Designing a Two-Helix Minibinder Against an Acidic Carrier-Protein Surface

The target is a phosphopantetheine-binding protein from the Pseudomonas syringae group, and the sequence shown may be one domain of it. Proteins of this family typically carry chemical cargo on a flexible phosphopantetheine arm.

Target sequence: MSDRTEQLKALLARELDINMADVTPESRLKELGTDLDFDGAIMNIQTEFDLIIPDKVIDGFVTVQDLINYVSKHAK

The binder is a 76-residue minibinder, and this is the first baseline.

Starting binder sequence: SRRRALFRELRRIVMEMAELSGVSPPFIFKYIIKPGLEGEEPEELSPEEKQAVRRILEENPELYERMMEVIEELRQ

Everything below, shapes and changes in binding alike, is what a computational model predicts; none of it has been observed in an experiment.

The site lies on the target's helices and has two characters. One is acidic, with D35, D37, D39, D55 and D59. The other is greasy, with L36, M43 and I58, beside the small G40 and the polar N44 and T47. The binder answers with two helices. Helix 1 brings arginines R3, R4, R8 and R11 to the acids, while F7 lies against D35, L36 and D39 and V14 meets M43. Helix 2 brings P26 to M43, N44 and T47, and F29 to L36, D39, G40 and M43. Nearby, L37 and E38 rest on L36, and K34 pairs with D37. Each replacement below is made on the baseline, the best design so far.

1. The first replacement is F29M, on helix 2. In the baseline, F29 covers the target's L36, D39, G40 and M43. F29M yields a binder that, compared to the baseline, is predicted to grip the target far less firmly, so F29 stays. The model finds no reliable placement for M29. A likely reason is that methionine, though greasy, lacks the flat aromatic ring that covers this patch.

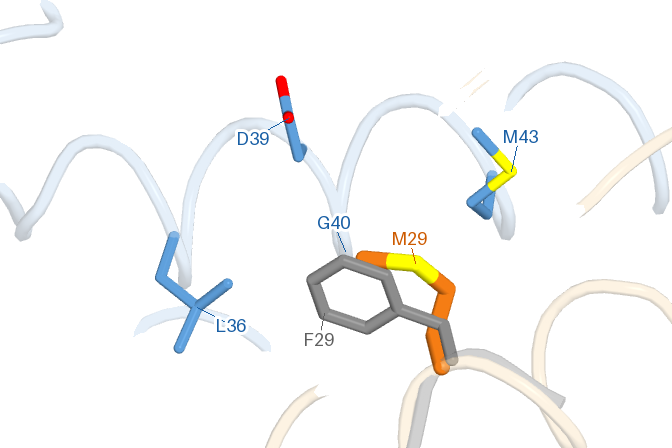
F29M is shown with the old side chain in gray, the new one in orange and the target's L36, D39, G40 and M43 in blue, the variant being laid onto the earlier design's pose. These views use one predicted model apiece and draw its polar contacts as dashes; the discussion ignores those that don't recur across predictions.

2. The next design carries R8K, on helix 1. R8 lies against the target's D55 and forms a salt bridge with D59. The R8K variant is predicted to lose affinity for the target, and the baseline is kept. K8 holds both contacts, but R11 loses its salt bridge with D59 and P26 its contact with M43, while R4 gains a salt bridge with D59. Perhaps lysine's smaller charged group serves two acids less well than arginine's broad one.

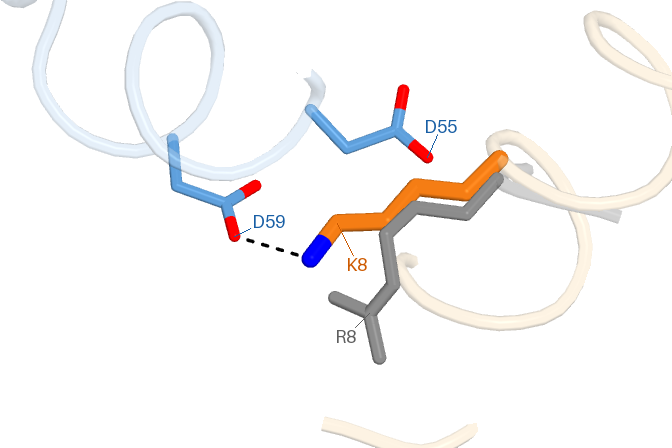
R8K is shown beside the target's D55 and D59.

3. Now P25D, on helix 2. P25 only grazes the target's M43 and T47. On the matter of P25D, predicted binding suffers badly, and the replacement is dropped. D25 has no dependable position in the model. Its negative charge probably sits poorly against a surface already rich in acids.

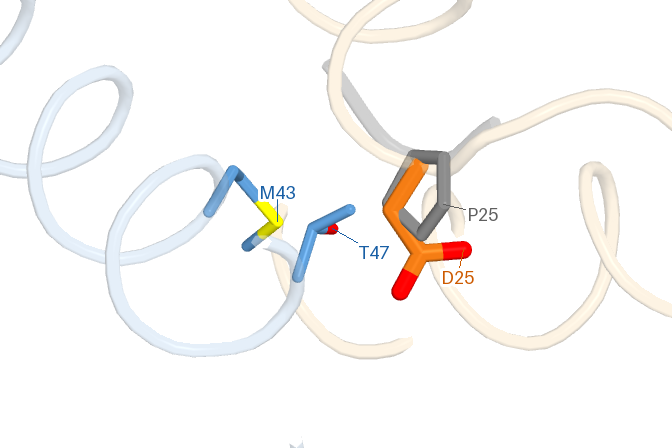
P25D is shown near the target's M43 and T47, the variant being laid onto the earlier design's pose.

4. Here P25L is examined, at the same position, where proline makes only light contact with the target's M43 and T47. Binding to the target is predicted to be diminished by it, and P25 remains. L25 is not placed with confidence either. Leucine carries no charge, so repulsion cannot be the cause here; the contacts do not show what is.

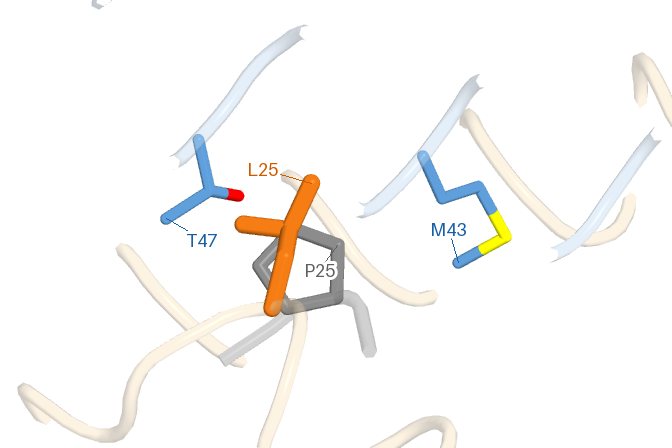
P25L is shown near the target's M43 and T47.

5. This design makes two replacements on helix 2, G36A and L37V. G36 has no lasting contact with the target, and L37 rests on L36. Together, G36A and L37V yield a binder that, compared to the baseline, is predicted to grip the target far more firmly; both are carried forward. A36 still touches nothing on the target, V37 still rests on L36, and E38 loses its contact with L36. The contacts do not explain the gain, and the pair cannot be split to say which replacement matters.

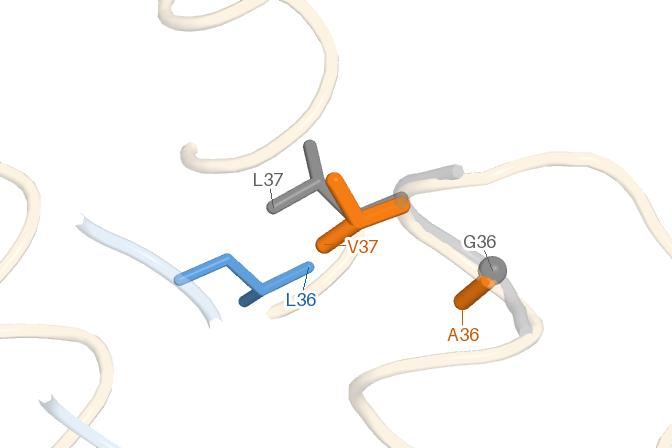
G36A and L37V are shown with the target's L36.

6. Two replacements come next, F7Y on helix 1 and F29M on helix 2. F7 lies against the target's D35, L36 and D39, and F29 now covers L36, D39 and G40. The F7Y and F29M variant is predicted to lose a great deal of affinity, and the baseline stands. Y7 keeps only D35, and M29 keeps L36 and D39 but not G40, while M15 newly reaches M43. Weaker cover over the greasy patch is a plausible cause, though the share owed to each replacement is unknown.

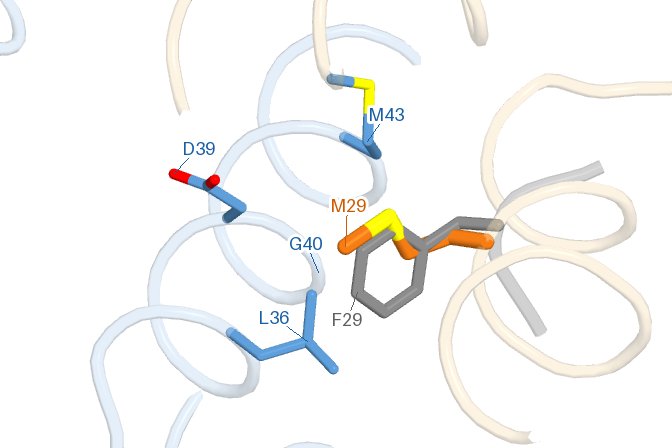
F29M, from the design that also carries F7Y, is shown with the target's L36, D39, G40 and M43.

7. V14T changes helix 1, where V14 rests on the target's M43. On the matter of V14T, predicted binding improves, and T14 joins the baseline. T14 keeps the contact with M43. Elsewhere, R4 gains a salt bridge with D59, M15 reaches M43 and E38 returns to L36, while R12 gives up a salt bridge with D55. Threonine is close to valine in size but more polar, so it may fit without disturbing its neighbors.

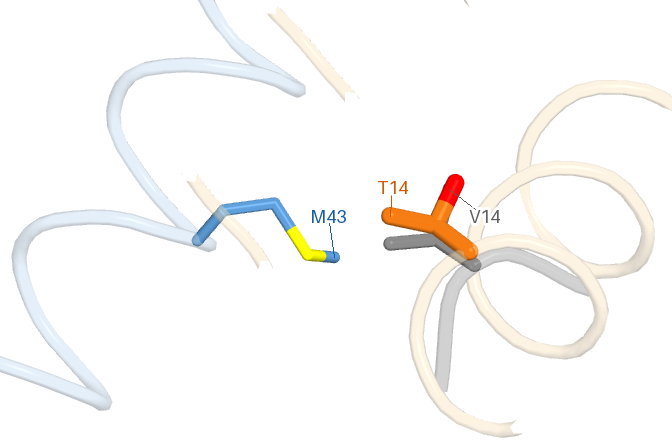
V14T is shown with the target's M43.

8. Here F29K is examined. F29 lies against the target's L36 and G40 in this baseline. Binding to the target is predicted to be greatly diminished by it, and F29 is retained. K29 has no trustworthy placement. Its positive charge might suit the nearby acids, but it probably cannot replace a greasy ring over L36.

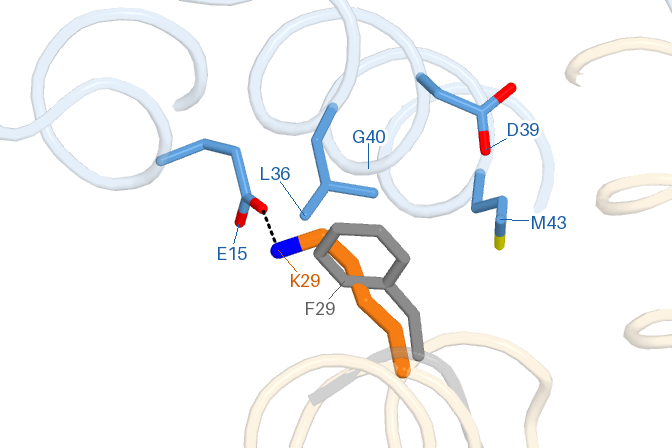
F29K is shown with the target's E15, L36, D39, G40 and M43.

9. Helix 2 takes two replacements, P26L and V37I. P26 touches the target's M43, N44 and T47, and V37 rests on L36. P26L and V37I yield a binder that, compared to the baseline, is predicted to grip the target far less firmly, and neither is kept. L26 loses T47, while I37 still meets L36. F29 gains M43, but R4 loses D59 altogether and P25 loses M43. The bulkier side chains may shift the helices slightly, though the two effects cannot be separated.

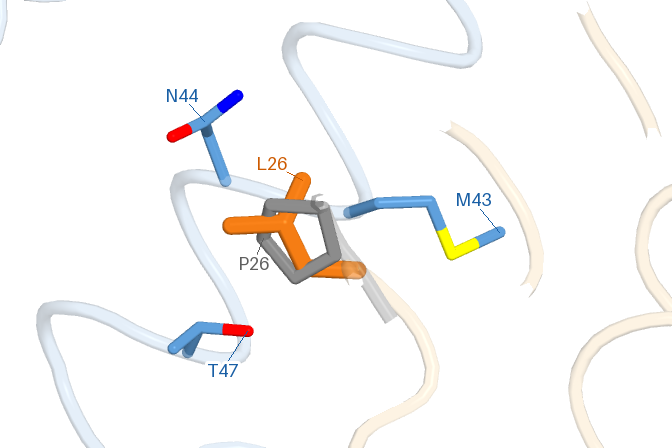
P26L, from the design that also carries V37I, is shown with the target's M43, N44 and T47.

10. P26I replaces the same proline, which touches the target's M43, N44 and T47. The P26I variant is predicted to lose affinity for the target, so P26 stays. I26 keeps all three contacts, and R12 gains a salt bridge with D55, but R4 loses its salt bridge with D59 and P25 its contact with M43. Isoleucine's extra bulk may cost more around it than at position 26 itself.

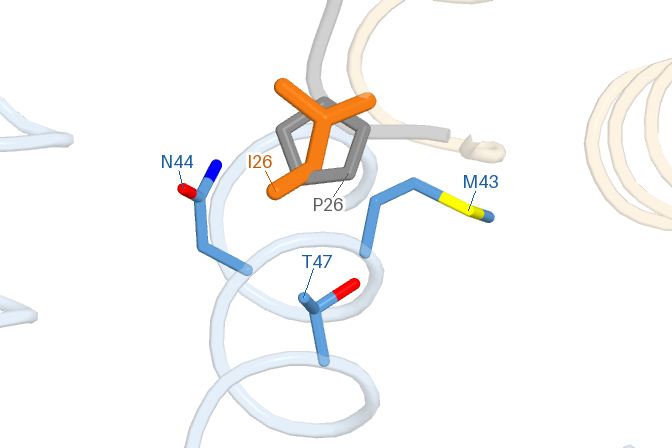
P26I is shown with the target's M43, N44 and T47.

11. R11M removes a central arginine of helix 1. R11 lies against the target's D39, M43 and I58 and forms salt bridges with D39 and D55. On the matter of R11M, predicted binding suffers badly, and R11 is restored. M11 still touches D39 and M43 but loses I58 and both salt bridges. R8 picks up one with D55, while R3 loses its own with D35 and P26 leaves M43 and T47. The missing positive charge is the likely cause.

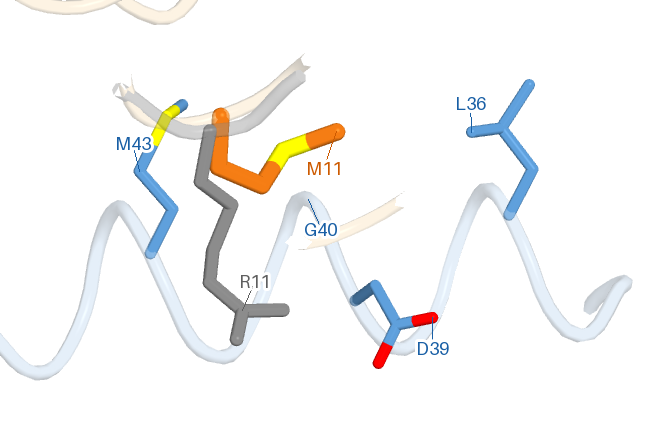
R11M is shown with the target's L36, D39, G40 and M43, the old binder being laid onto the new pose.

12. Here R4K is examined. R4 lies against the target's D59 and forms a salt bridge with it, but also sits close to the target's K30, a like charge. Binding to the target is predicted to be enhanced by it, and K4 enters the baseline. K4 now only brushes D59, R3 settles against D35, and M15 leaves M43. Less repulsion from K30 may outweigh the lost salt bridge.

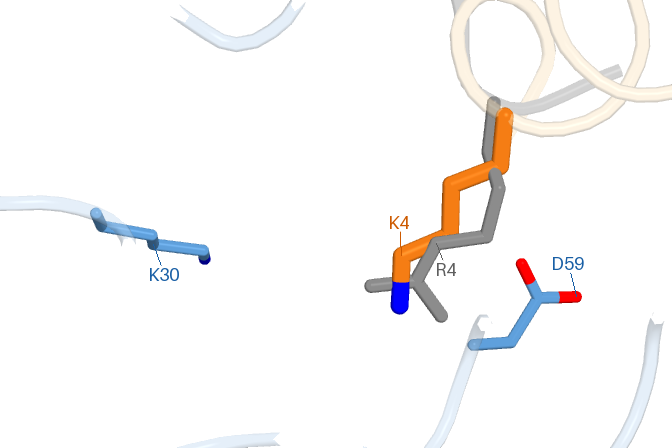
R4K is shown with the target's K30 and D59.

13. R11P returns to helix 1, where R11 touches the target's D39, M43 and I58 and pairs with D39 and D55. R11P yields a binder that, compared to the baseline, is predicted to grip the target far less firmly, and it is set aside. P11 cannot be placed reliably. Proline has no charge to offer the acids, and it also tends to disrupt the middle of a helix.

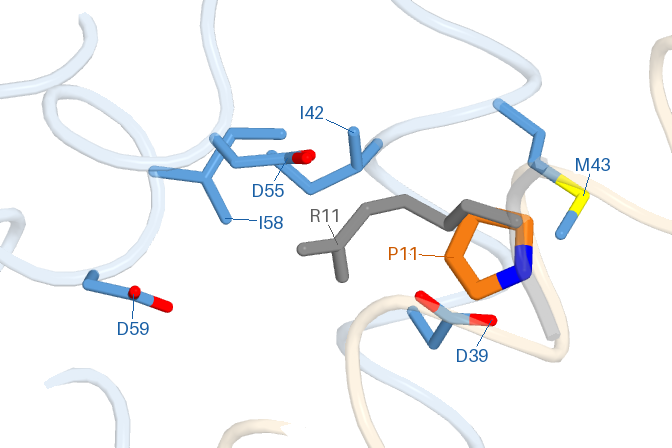
R11P is shown with the target's D39, I42, M43, D55, I58 and D59, the variant being laid onto the earlier design's pose.

14. Two replacements on helix 1 follow, R3F and F7Y. R3 lies against the target's D35 and pairs with it, and F7 touches D35, L36 and D39. The R3F and F7Y variant is predicted to lose affinity for the target, and the baseline is unchanged. F3 finds no steady contact, while Y7 keeps all three of F7's. R11 gains a salt bridge with D59, M15 reaches M43 and F29 reaches D39. Losing the charge at position 3 is a natural suspect, but the pair leaves this unproven.

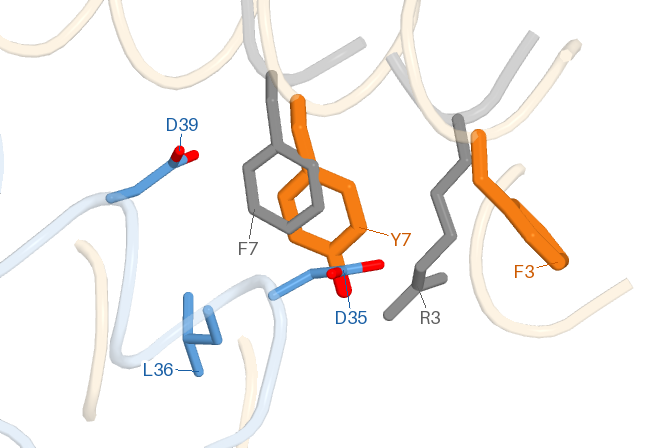
R3F and F7Y are shown with the target's D35, L36 and D39.

15. I33M sits at the edge of the site on helix 2, where I33 makes slight contact with the target's L36. On the matter of I33M, predicted binding suffers, and I33 is kept. M33 touches L36 just as lightly. M15 gains M43, and R3 no longer lies against D35. These small shifts do not clearly explain the loss.

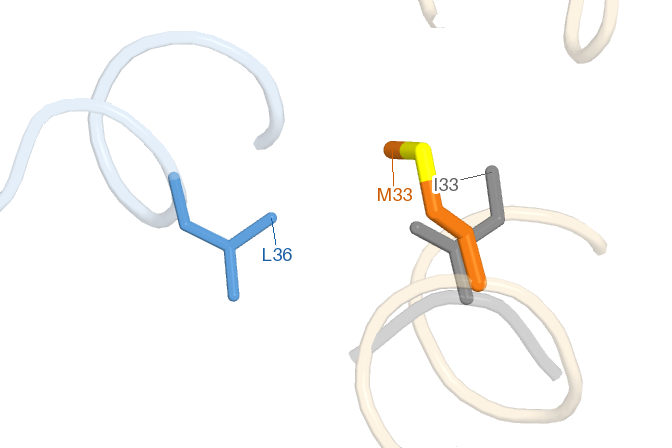
I33M is shown with the target's L36.

16. Here F7A is examined. F7 lies against the target's D35, L36 and D39. Binding to the target is predicted to be greatly diminished by it, and F7 stays. A7 merely grazes D39, and R3 loses D35 entirely. R11 gains a salt bridge with D59, M15 reaches M43 and F29 reaches D39, yet these do not make up the difference. Alanine is probably too small to fill the space left by the ring.

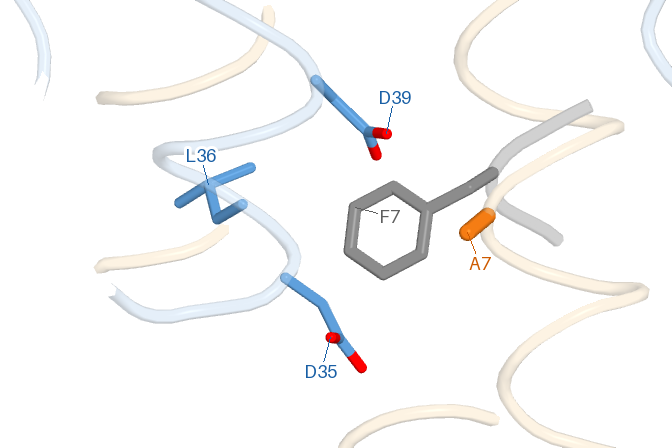
F7A is shown with the target's D35, L36 and D39.

17. R11F puts an aromatic ring where R11 touches the target's D39, M43 and I58 and pairs with D39 and D55. R11F yields a binder that, compared to the baseline, is predicted to grip the target far less firmly, and it is not kept. The model gives F11 no firm position. Size is not lacking here, which again suggests that the charge matters.

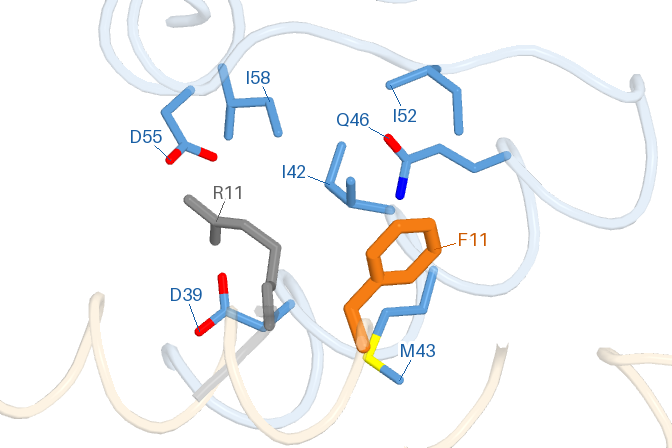
R11F is shown with the target's D39, I42, M43, Q46, I52, D55 and I58.

18. Helix 1 takes two replacements, F7M and R8V. F7 touches the target's D35, L36 and D39; R8 lies against D55 and pairs with D59. The F7M and R8V variant is predicted to lose affinity for the target, and both are dropped. M7 loses D39, and V8 keeps D55 but not the salt bridge. K4 settles on D59, R11 pairs with D59 and R12 with D55, while R3 no longer lies against D35. Losing the ring and a charge may both contribute, in unknown shares.

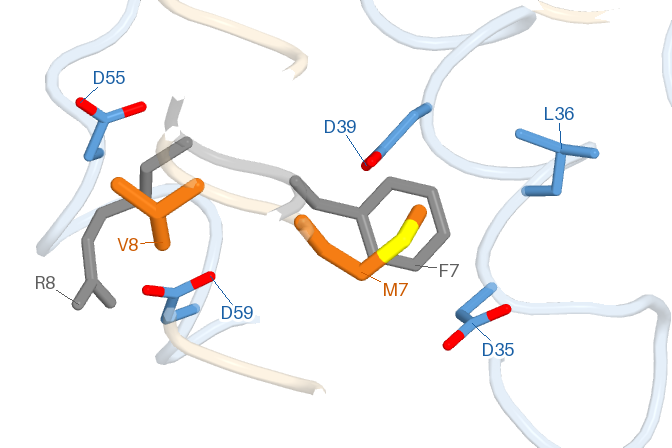
F7M and R8V are shown with the target's D35, L36, D39, D55 and D59.

19. The last design combines K4Y on helix 1 with I33Q on helix 2. K4 only brushes the target's D59, and I33 only brushes L36. On the matter of K4Y with I33Q, predicted binding suffers badly, and the baseline stands. Neither new side chain is confidently placed. Tyrosine gives up a positive charge and glutamine adds polarity beside a greasy residue; either could hurt, and the pair does not say which.

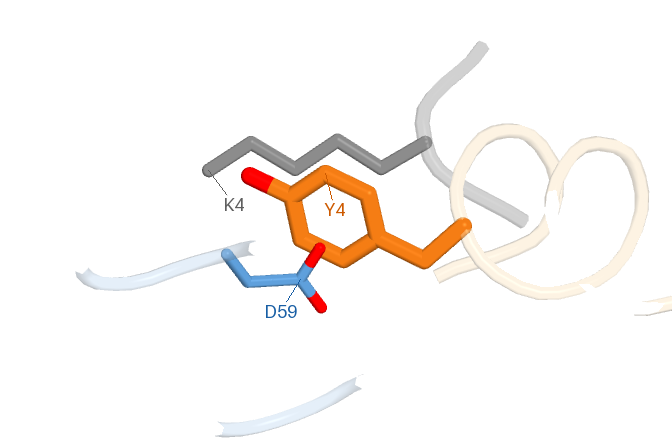
K4Y, from the design that also carries I33Q, is shown with the target's D59.

The best design therefore carries R4K, V14T, G36A and L37V, and is predicted to bind far more strongly than the starting binder.

Final binder sequence: SRRKALFRELRRITMEMAELSGVSPPFIFKYIIKPAVEGEEPEELSPEEKQAVRRILEENPELYERMMEVIEELRQ

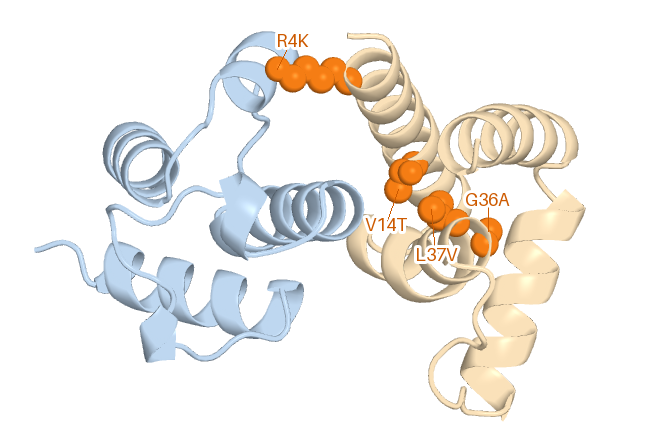
The whole final complex is shown with the target in pale blue, the binder in pale orange and the side chains that differ from the start as orange spheres.

What this target wants from a binder, as far as the predictions go, is positive charge for its acids and well-shaped greasy cover between them. On helix 1, they favor arginine at position 11, where methionine, proline and phenylalanine all fall far behind. They favor arginine at position 8 too, since even lysine is worse. R3 pairs with D35 and looks useful, but it was replaced only alongside F7. At position 4, lysine is preferred to arginine, perhaps because of the target's K30.

The predictions also favor phenylalanine at positions 7 and 29. Alanine at 7 costs a great deal, as do methionine and lysine at 29; tyrosine and methionine at 7 were tried only in pairs, which also lost. Prolines at 25 and 26 outdo every replacement tried, though the contacts only partly show why. Threonine suits position 14, facing M43. Valine at 37 arrived with alanine at 36, so their credit stays shared. I33 is best left alone, even at the edge.

What the predictions advise against is uncharged side chains in place of R11, small or non-aromatic ones in place of the two phenylalanines, and new negative charge near the acids, as with aspartate at 25. E38 already sits close to the target's D37, a like charge that no design here tests.